Tuning a minibinder against a DUF4298 protein

The target is a DUF4298 domain-containing protein from Pasteurellaceae.

Target sequence: MLSEARLAKIREMEQILNEASSLMNKMEQLQQSWIVLLPKIRELENYYAEQWQEDYNADERGEIPSEMIRGVLSEDAVYNLFIAHREIALEWIRLSVKSMETT

Starting binder: HPNPGHLSKSTLEKQALGVSIILGYLTADKYPEEGERLIAELNDAVENYTEEKYEEVINAAKKILAFLEKVIRERQ

Computed backbone of the complex, before any changes:
Amino acid sequence: MLSEARLAKIREMEQILNEASSLMNKMEQLQQSWIVLLPKIRELENYYAEQWQEDYNADERGEIPSEMIRGVLSEDAVYNLFIAHREIALEWIRLSVKSMETT
Amino acid sequence: HPNPGHLSKSTLEKQALGVSIILGYLTADKYPEEGERLIAELNDAVENYTEEKYEEVINAAKKILAFLEKVIRERQ
């Protein structure tokens, strides 16, 4: 029988392993979803560059049904998404490099 | 015996794919040739990965990070 101190240490390392493994699995799932989303984000960027302003103005003129959900036409929602996306993408690469270096 | 501090080749391949897709997205409109060059360097380092060449993978990834920090800073 190992000492109680040794057994406690093993339990602690098991807990860390479980927590880290769970987080890594969630991160991998999010990365896969993000990669799938990239073409759709590009489509939204093209909409913002090419058509958004005209639709925003049409909404201002009351030409869109009042009950239609259209947060995409709110003043800042799409722009703020693009800013956040670029910042998250850079930070993801920074963390990847940091992870490689610490091992 | 593999170095226990190094990521496995399969893990590096997954990371390089993700980095390549994101870098390609970020550079497509202004720096497509430099983006493609950096992606190719990372992928070559991972494809030819051996335990002795682990630092080549890290260095390729660092070049990408330095480039992106410059590009993003310039767009602000």
């Amino acid at each position: 029988m190992l000492s109680e101190a040794r057994l406690a240490k093993i339990r602690e390392m098991e807990q860390i392993l479980n927590e880290a493994s769970s987080l890594m699995n969630k991160m991998e799932q999010l990365q896969q979803s993000w990669i799938v989303l990239l073409p759709k984000i590009r489509e939204l960027e093209n909409y913002y560059a090419e058509q958004w302003q005209e639709d925003y103005n049409a909404d201002e003129r009351g030409e869109i049904p009042s009950e239609m959900i259209r947060g995409v036409l709110s003043e800042d929602a799409v722009y703020n998404l693009f800013i956040a996306h670029r910042e998250i993408a850079l930070e993801w690469i920074r963390l990847s490099v940091k992870s490689m270096e610490t091992t | 015996h593999p170095n226990p501090g190094h990521l496995s080749k399969s893990t590096l391949e997954k990371q390089a794919l993700g980095v390549s897709i994101i870098l390609g997205y970020l550079t497509a409109d202004k720096y497509p040739e430099e983006g493609e060059r950096l992606i190719a360097e990372l992928n070559d380092a991972v494809e030819n990965y051996t335990e002795e060449k682990y630092e080549e993978v890290i260095n390729a990834a660092k070049k990408i990070l330095a480039f992106l920090e410059k590009v993003i800073r310039e767009r602000q």

Every structure and outcome here comes from computational prediction, with nothing measured in an experiment.

The first trial, G5S/Y25L, gives a predicted loss of affinity, and no reliable complex emerges. In the starting design, binder G5 only grazes the target, but Y25 on helix 1 lies against target L38, R42 and H85 and hydrogen bonds to E45. Leucine has neither the ring nor the hydroxyl, so Y25L is the likelier cause. The starting design remains the template, the best design so far and the base for the next trial.

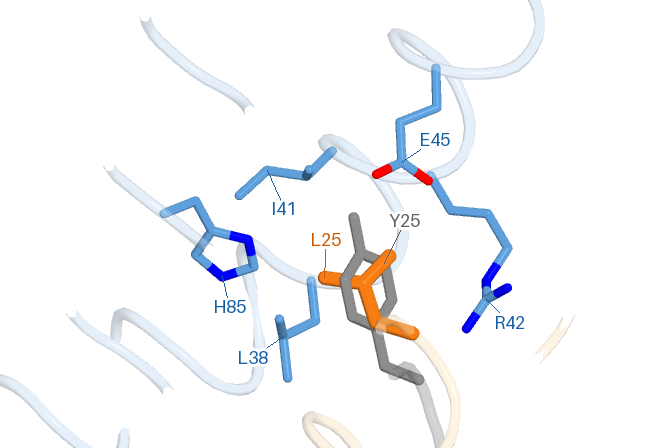
Y25L near target L38, I41, R42, E45 and H85, with the old side chain gray, the new one orange and target residues blue. These views use one predicted model apiece and draw its polar contacts as dashes; the discussion ignores those that don't recur across predictions.

If we introduce Q15S/L68R, we see looser predicted binding. Binder Q15 rests on target M100, and L68 on helix 3 covers target I93. Serine shortens the first side chain, while arginine brings charge to a nonpolar contact. Either could explain why the variant has no clear placement.

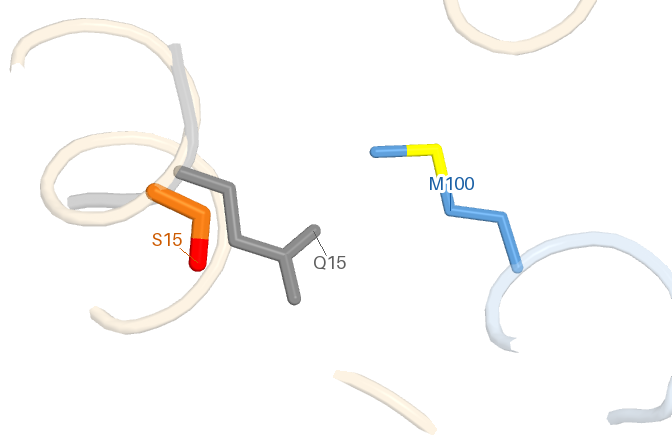
Q15S beside target M100, with the variant laid onto the template's pose.

Against the template, L12K/I21F is predicted to make a poorer binder. Binder L12 only brushes target M100, whereas I21 sits against target I35. A phenylalanine ring may be too bulky there, though the modelled complex is too uncertain to show it.

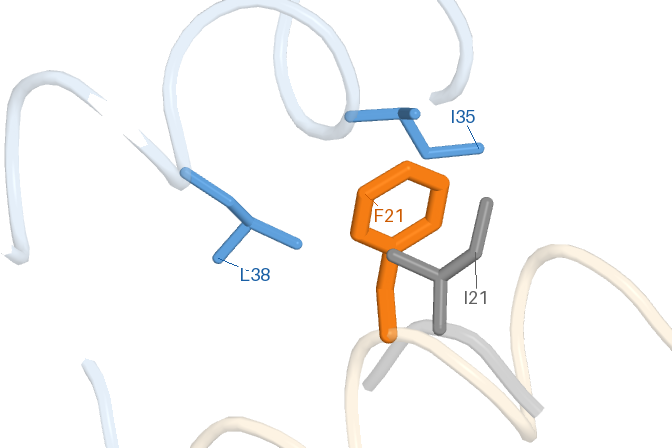
I21F near target I35 and L38, overlaid on the template's pose.

When introduced into this binder, L17T/I22A improves predicted binding. Binder I22 touched target W34 and I93, and the alanine settles against A89 and I93. Position 17, previously without a steady contact, now skims target Q31. Elsewhere, binder K14 meets target E28 and Q15 hydrogen bonds to target S96, although Y25 lets go of target R42. A smaller residue at 22 may let helix 1 seat better. Both mutations enter the template.

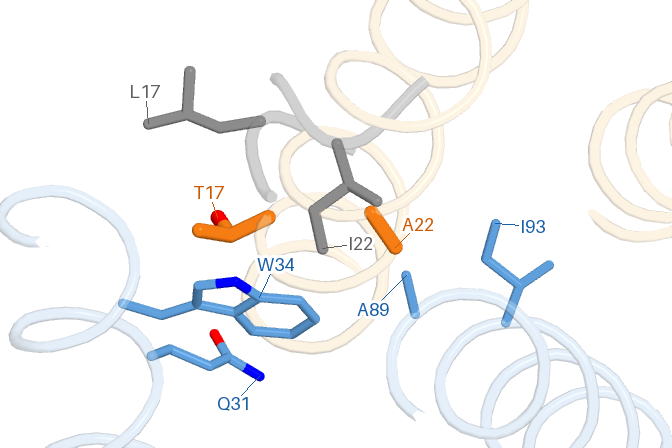
I22A and L17T with target Q31, W34, A89 and I93.

The L7R/I64R trial brings a large loss of predicted affinity. Binder L7, in a loop, leans on target M100, while I64 has only a marginal contact with target I93. Both mutations replace hydrocarbon with charge, which could disturb the interface or the binder's own packing. No dependable complex remains to distinguish these explanations.

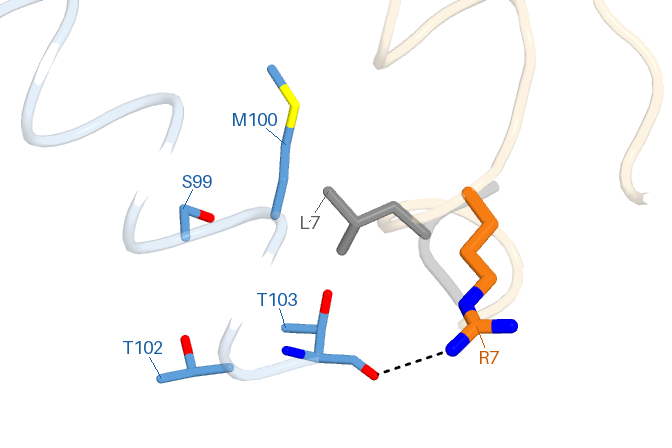
L7R near target S99, M100, T102 and T103.

With L26Q/I64V, we see much looser predicted binding and no settled docking. Binder L26 fits against target R86, A89 and L90, a largely nonpolar patch that probably suits glutamine's amide poorly. Trimming binder I64, at the fringe of target I93, looks milder, but its share of the loss is unknown.

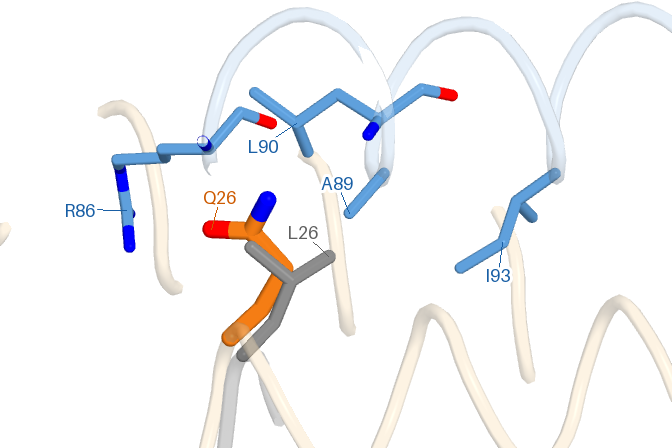
L26Q among target R86, A89, L90 and I93, laid onto the template's pose.

Compared with the template, L12E/K62R is predicted to be a far poorer binder. Binder K62 forms a salt bridge with target E101, and L12 lies at the edge of target M100. Arginine keeps the positive charge but changes its geometry, and glutamate puts a charge near methionine. The variant cannot be placed reliably, and the old contacts do not explain so large a loss.

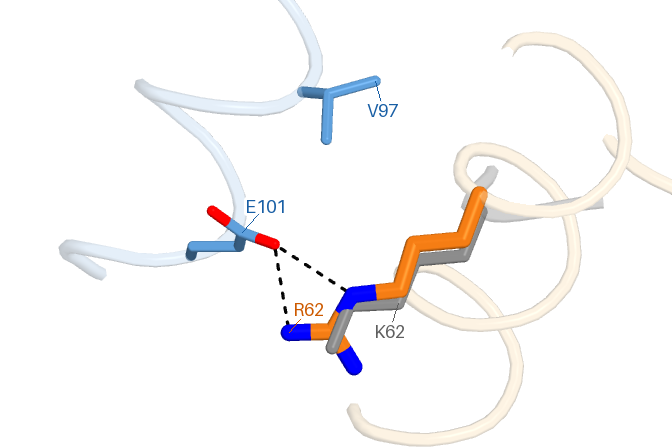
K62R beside target V97 and E101.

Introducing A22M/L68F severely impairs predicted binding and leaves the binder's position uncertain. Binder A22 sits against target A89 and I93, and L68 against target L90 and I93, so both mutations add bulk around the same spot. Crowding at 22 would agree with the earlier gain when isoleucine gave way to alanine, although neither trial isolates that position.

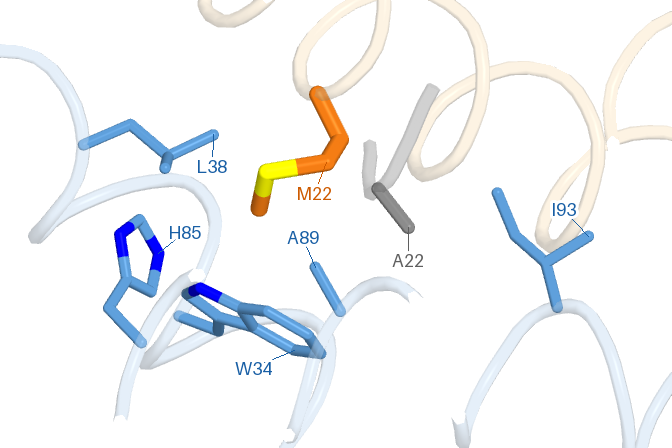
A22M with target W34, L38, H85, A89 and I93.

Variant I21A/I72E yields a gain in predicted affinity. Binder I21 spread across target Q31, W34, I35 and L38, and alanine keeps only I35. Yet binder A22 now reaches target W34, while Y25 meets target I41 and regains its backbone hydrogen bond with R42, suggesting a closer fit of helix 1. Binder E72 keeps isoleucine's contact with target L90 and adds a salt bridge to R86. Better fit, charge pairing or both may be responsible, and this variant becomes the template.

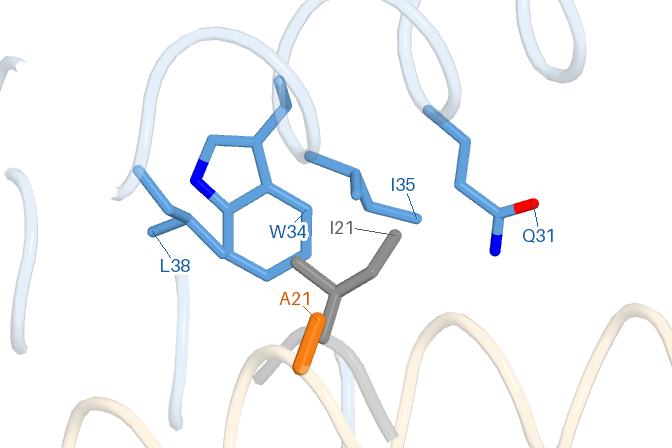
I21A with target Q31, W34, I35 and L38.

If we make Y54Q/L68F, predicted binding loosens. Binder Y54 hydrogen bonds to the backbone of target M100, which the shorter glutamine hardly reaches. Binder F68 touches target L90 and I93 just as leucine did, so the ring finds no new partner. Binder Q15 also loses its hold on target S96, and the missing hydrogen bonds plausibly contribute to the decline.

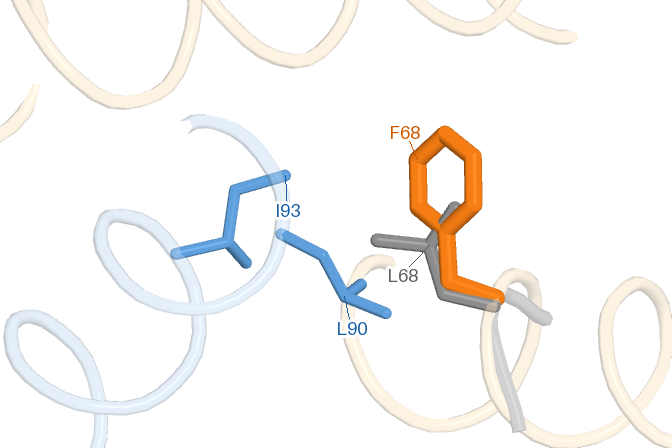
L68F beside target L90 and I93.

Relative to the template, L26M/L65F is expected to leave a poorer binder. At binder position 26, flexible methionine only skims target R86, A89 and L90, where branched leucine sat firmly. At 65, phenylalanine keeps target I93 and R94 but trades V97 for L90, which binder L68 no longer covers. Both mutations are hydrophobic, so shape appears to matter here as well as polarity.

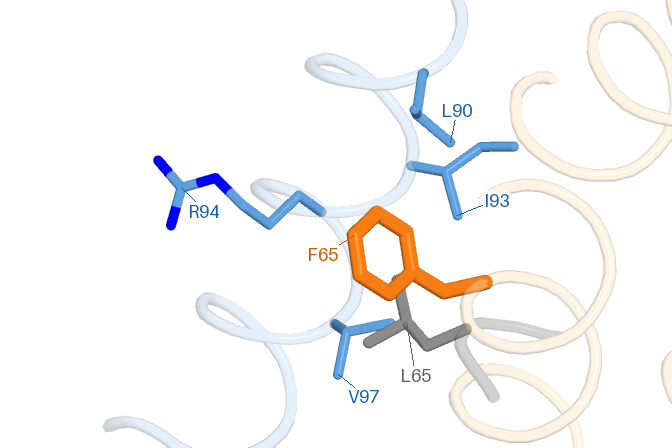
L65F among target L90, I93, R94 and V97.

Once introduced, I58L/K62Y improves modelled binding. Binder I58 had little contact with target M100 and E101, and leucine, which branches farther from the backbone, lies against both. Binder Y62 gives up lysine's salt bridge to target E101 but hydrogen bonds to it instead and also covers V97. Tyrosine seems suited to this boundary between nonpolar and charged surface. The pair is carried forward together.

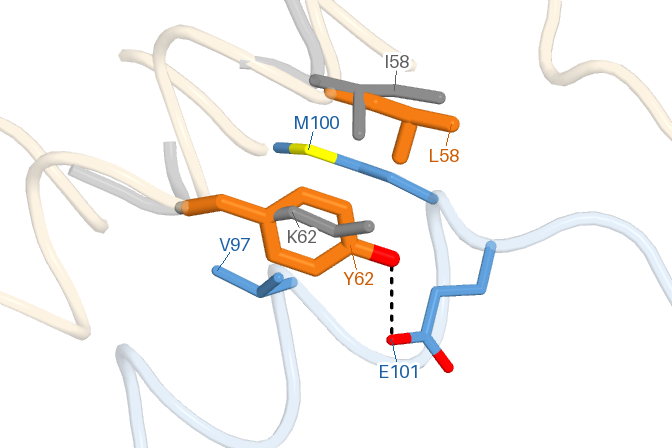
K62Y and I58L with target V97, M100 and E101.

The Q15F/A61R trial produces a large drop in predicted affinity. Binder F15 touches target S96 and S99 but lacks glutamine's hydrogen bond to S96 and its contact with M100. Binder R61 keeps alanine's contact with target V97 and adds a salt bridge to E101, while L58 comes away from target M100 and E101. The larger side chains may displace more packing than the salt bridge can repay.

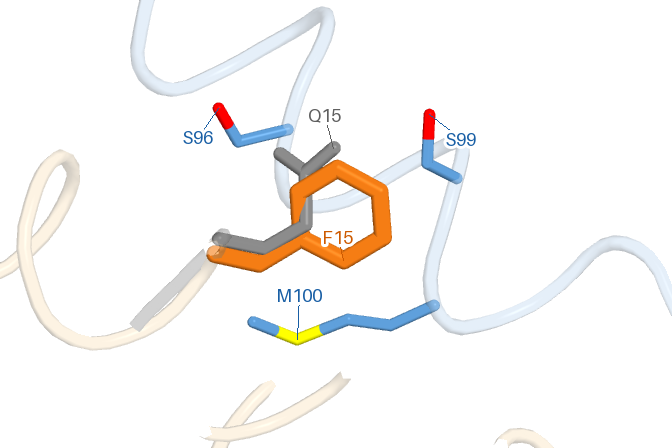
Q15F near target S96, S99 and M100.

If we introduce L7R/A61L, the prediction is looser binding. Binder R7 stays on target M100 and hydrogen bonds to the backbone of S99, so arginine can be accommodated here. Binder L61 extends from target V97 to M100. However, binder Q15 loses target S96 and L58 loses target E101. As in the previous trial, extra bulk at 61 may unsettle its neighbors.

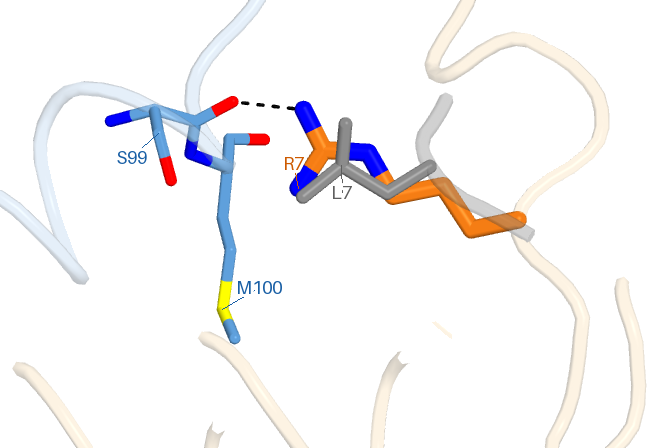
L7R beside target S99 and M100.

Against the template, Q15L/V19M is predicted to leave binding about the same. Binder L15 still touches target S96 and M100, without glutamine's hydrogen bond, and M19 adds target S96 to valine's contact with I93. New packing, including binder L12 and A61 on target M100, may offset the missing bond and L58's lost contact with target E101. The template is kept.

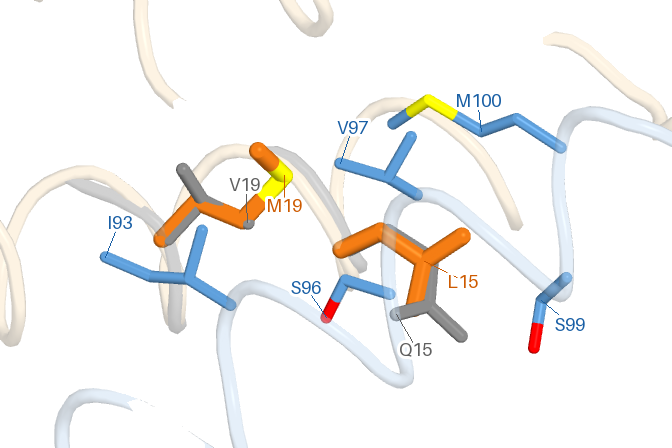
Q15L and V19M with target I93, S96, V97, S99 and M100.

When placed in this binder, L58H/E72K greatly impairs predicted binding. Binder H58 hydrogen bonds to the backbone of target E101 but gives up leucine's contact with M100. At 72, the salt bridge to target R86 and the contact with L90 both vanish, leaving lysine without a stable partner. Reversing the charge beside an arginine probably adds to the cost of the lost packing.

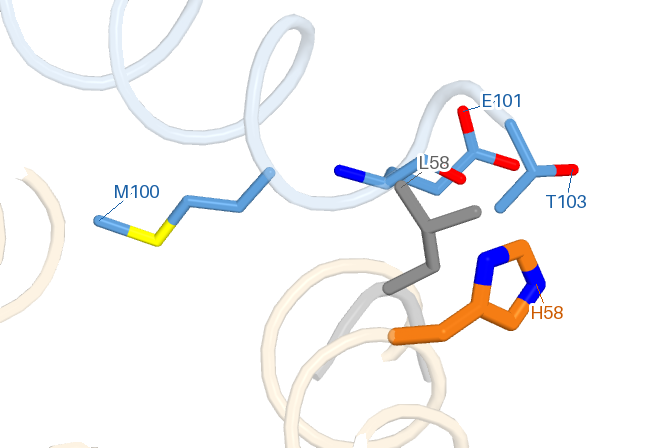
L58H near target M100, E101 and T103.

Variant Q15V/R75G comes out roughly level in predicted affinity. Binder V15 keeps contact with target S96 and M100 but cannot form glutamine's hydrogen bond. Glycine at 75 removes a positive charge near target R86, along with most of the packing there, and binder E72 switches its salt bridge from target R86 to R94. These effects may cancel or may each be small, and the template stays as it is.

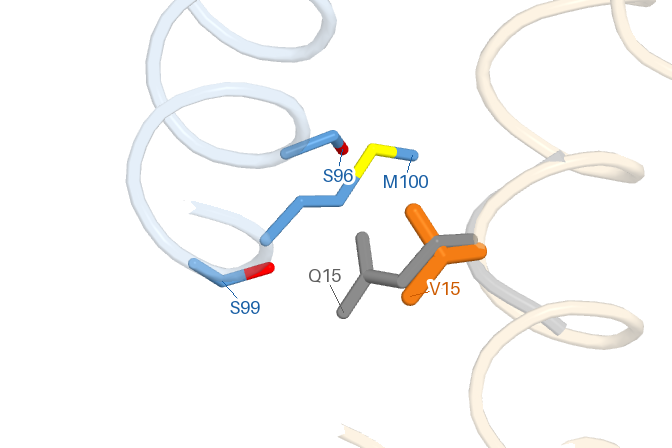
Q15V beside target S96, S99 and M100.

The best design overall carries L17T/I21A/I22A/I58L/K62Y/I72E. It is predicted to bind far better than the start, with a confidently modelled interface.

Final binder: HPNPGHLSKSTLEKQATGVSAALGYLTADKYPEEGERLIAELNDAVENYTEEKYEEVLNAAYKILAFLEKVERERQ

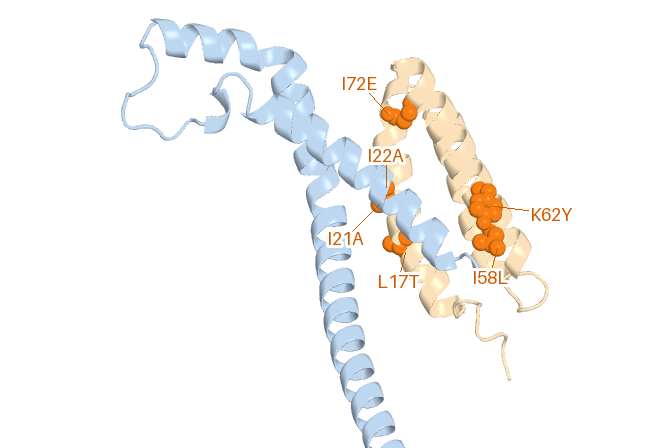
The whole final complex, with the target pale blue, the binder pale orange and side chains that differ from the start as orange spheres.

The predictions favor a binder whose helices 1 and 3 fit closely around the target's nonpolar stripe of A89, L90, I93, V97 and M100. Because the mutations came in pairs, preferences at single positions are inferences. On helix 1, they favor small residues at 21 and 22, facing target I35, W34 and A89, with tyrosine at 25 to hydrogen bond to target E45 and H85, and leucine at 26. Binder position 15 suits glutamine, though variants with leucine or valine that still touch target S96 and M100 do about as well.

On helix 3, the predictions favor leucines at 58, 65 and 68 and alanine at 61. Polar groups serve at the margins, where binder Y54 bonds to the backbone of target M100, Y62 bonds to target E101 and E72 pairs with target R86. The changes to avoid, as modelled, are extra bulk at binder positions 21, 22 and 61, phenylalanine at 15, 65 or 68, polar replacements for the interface leucines, and a positive charge at 72.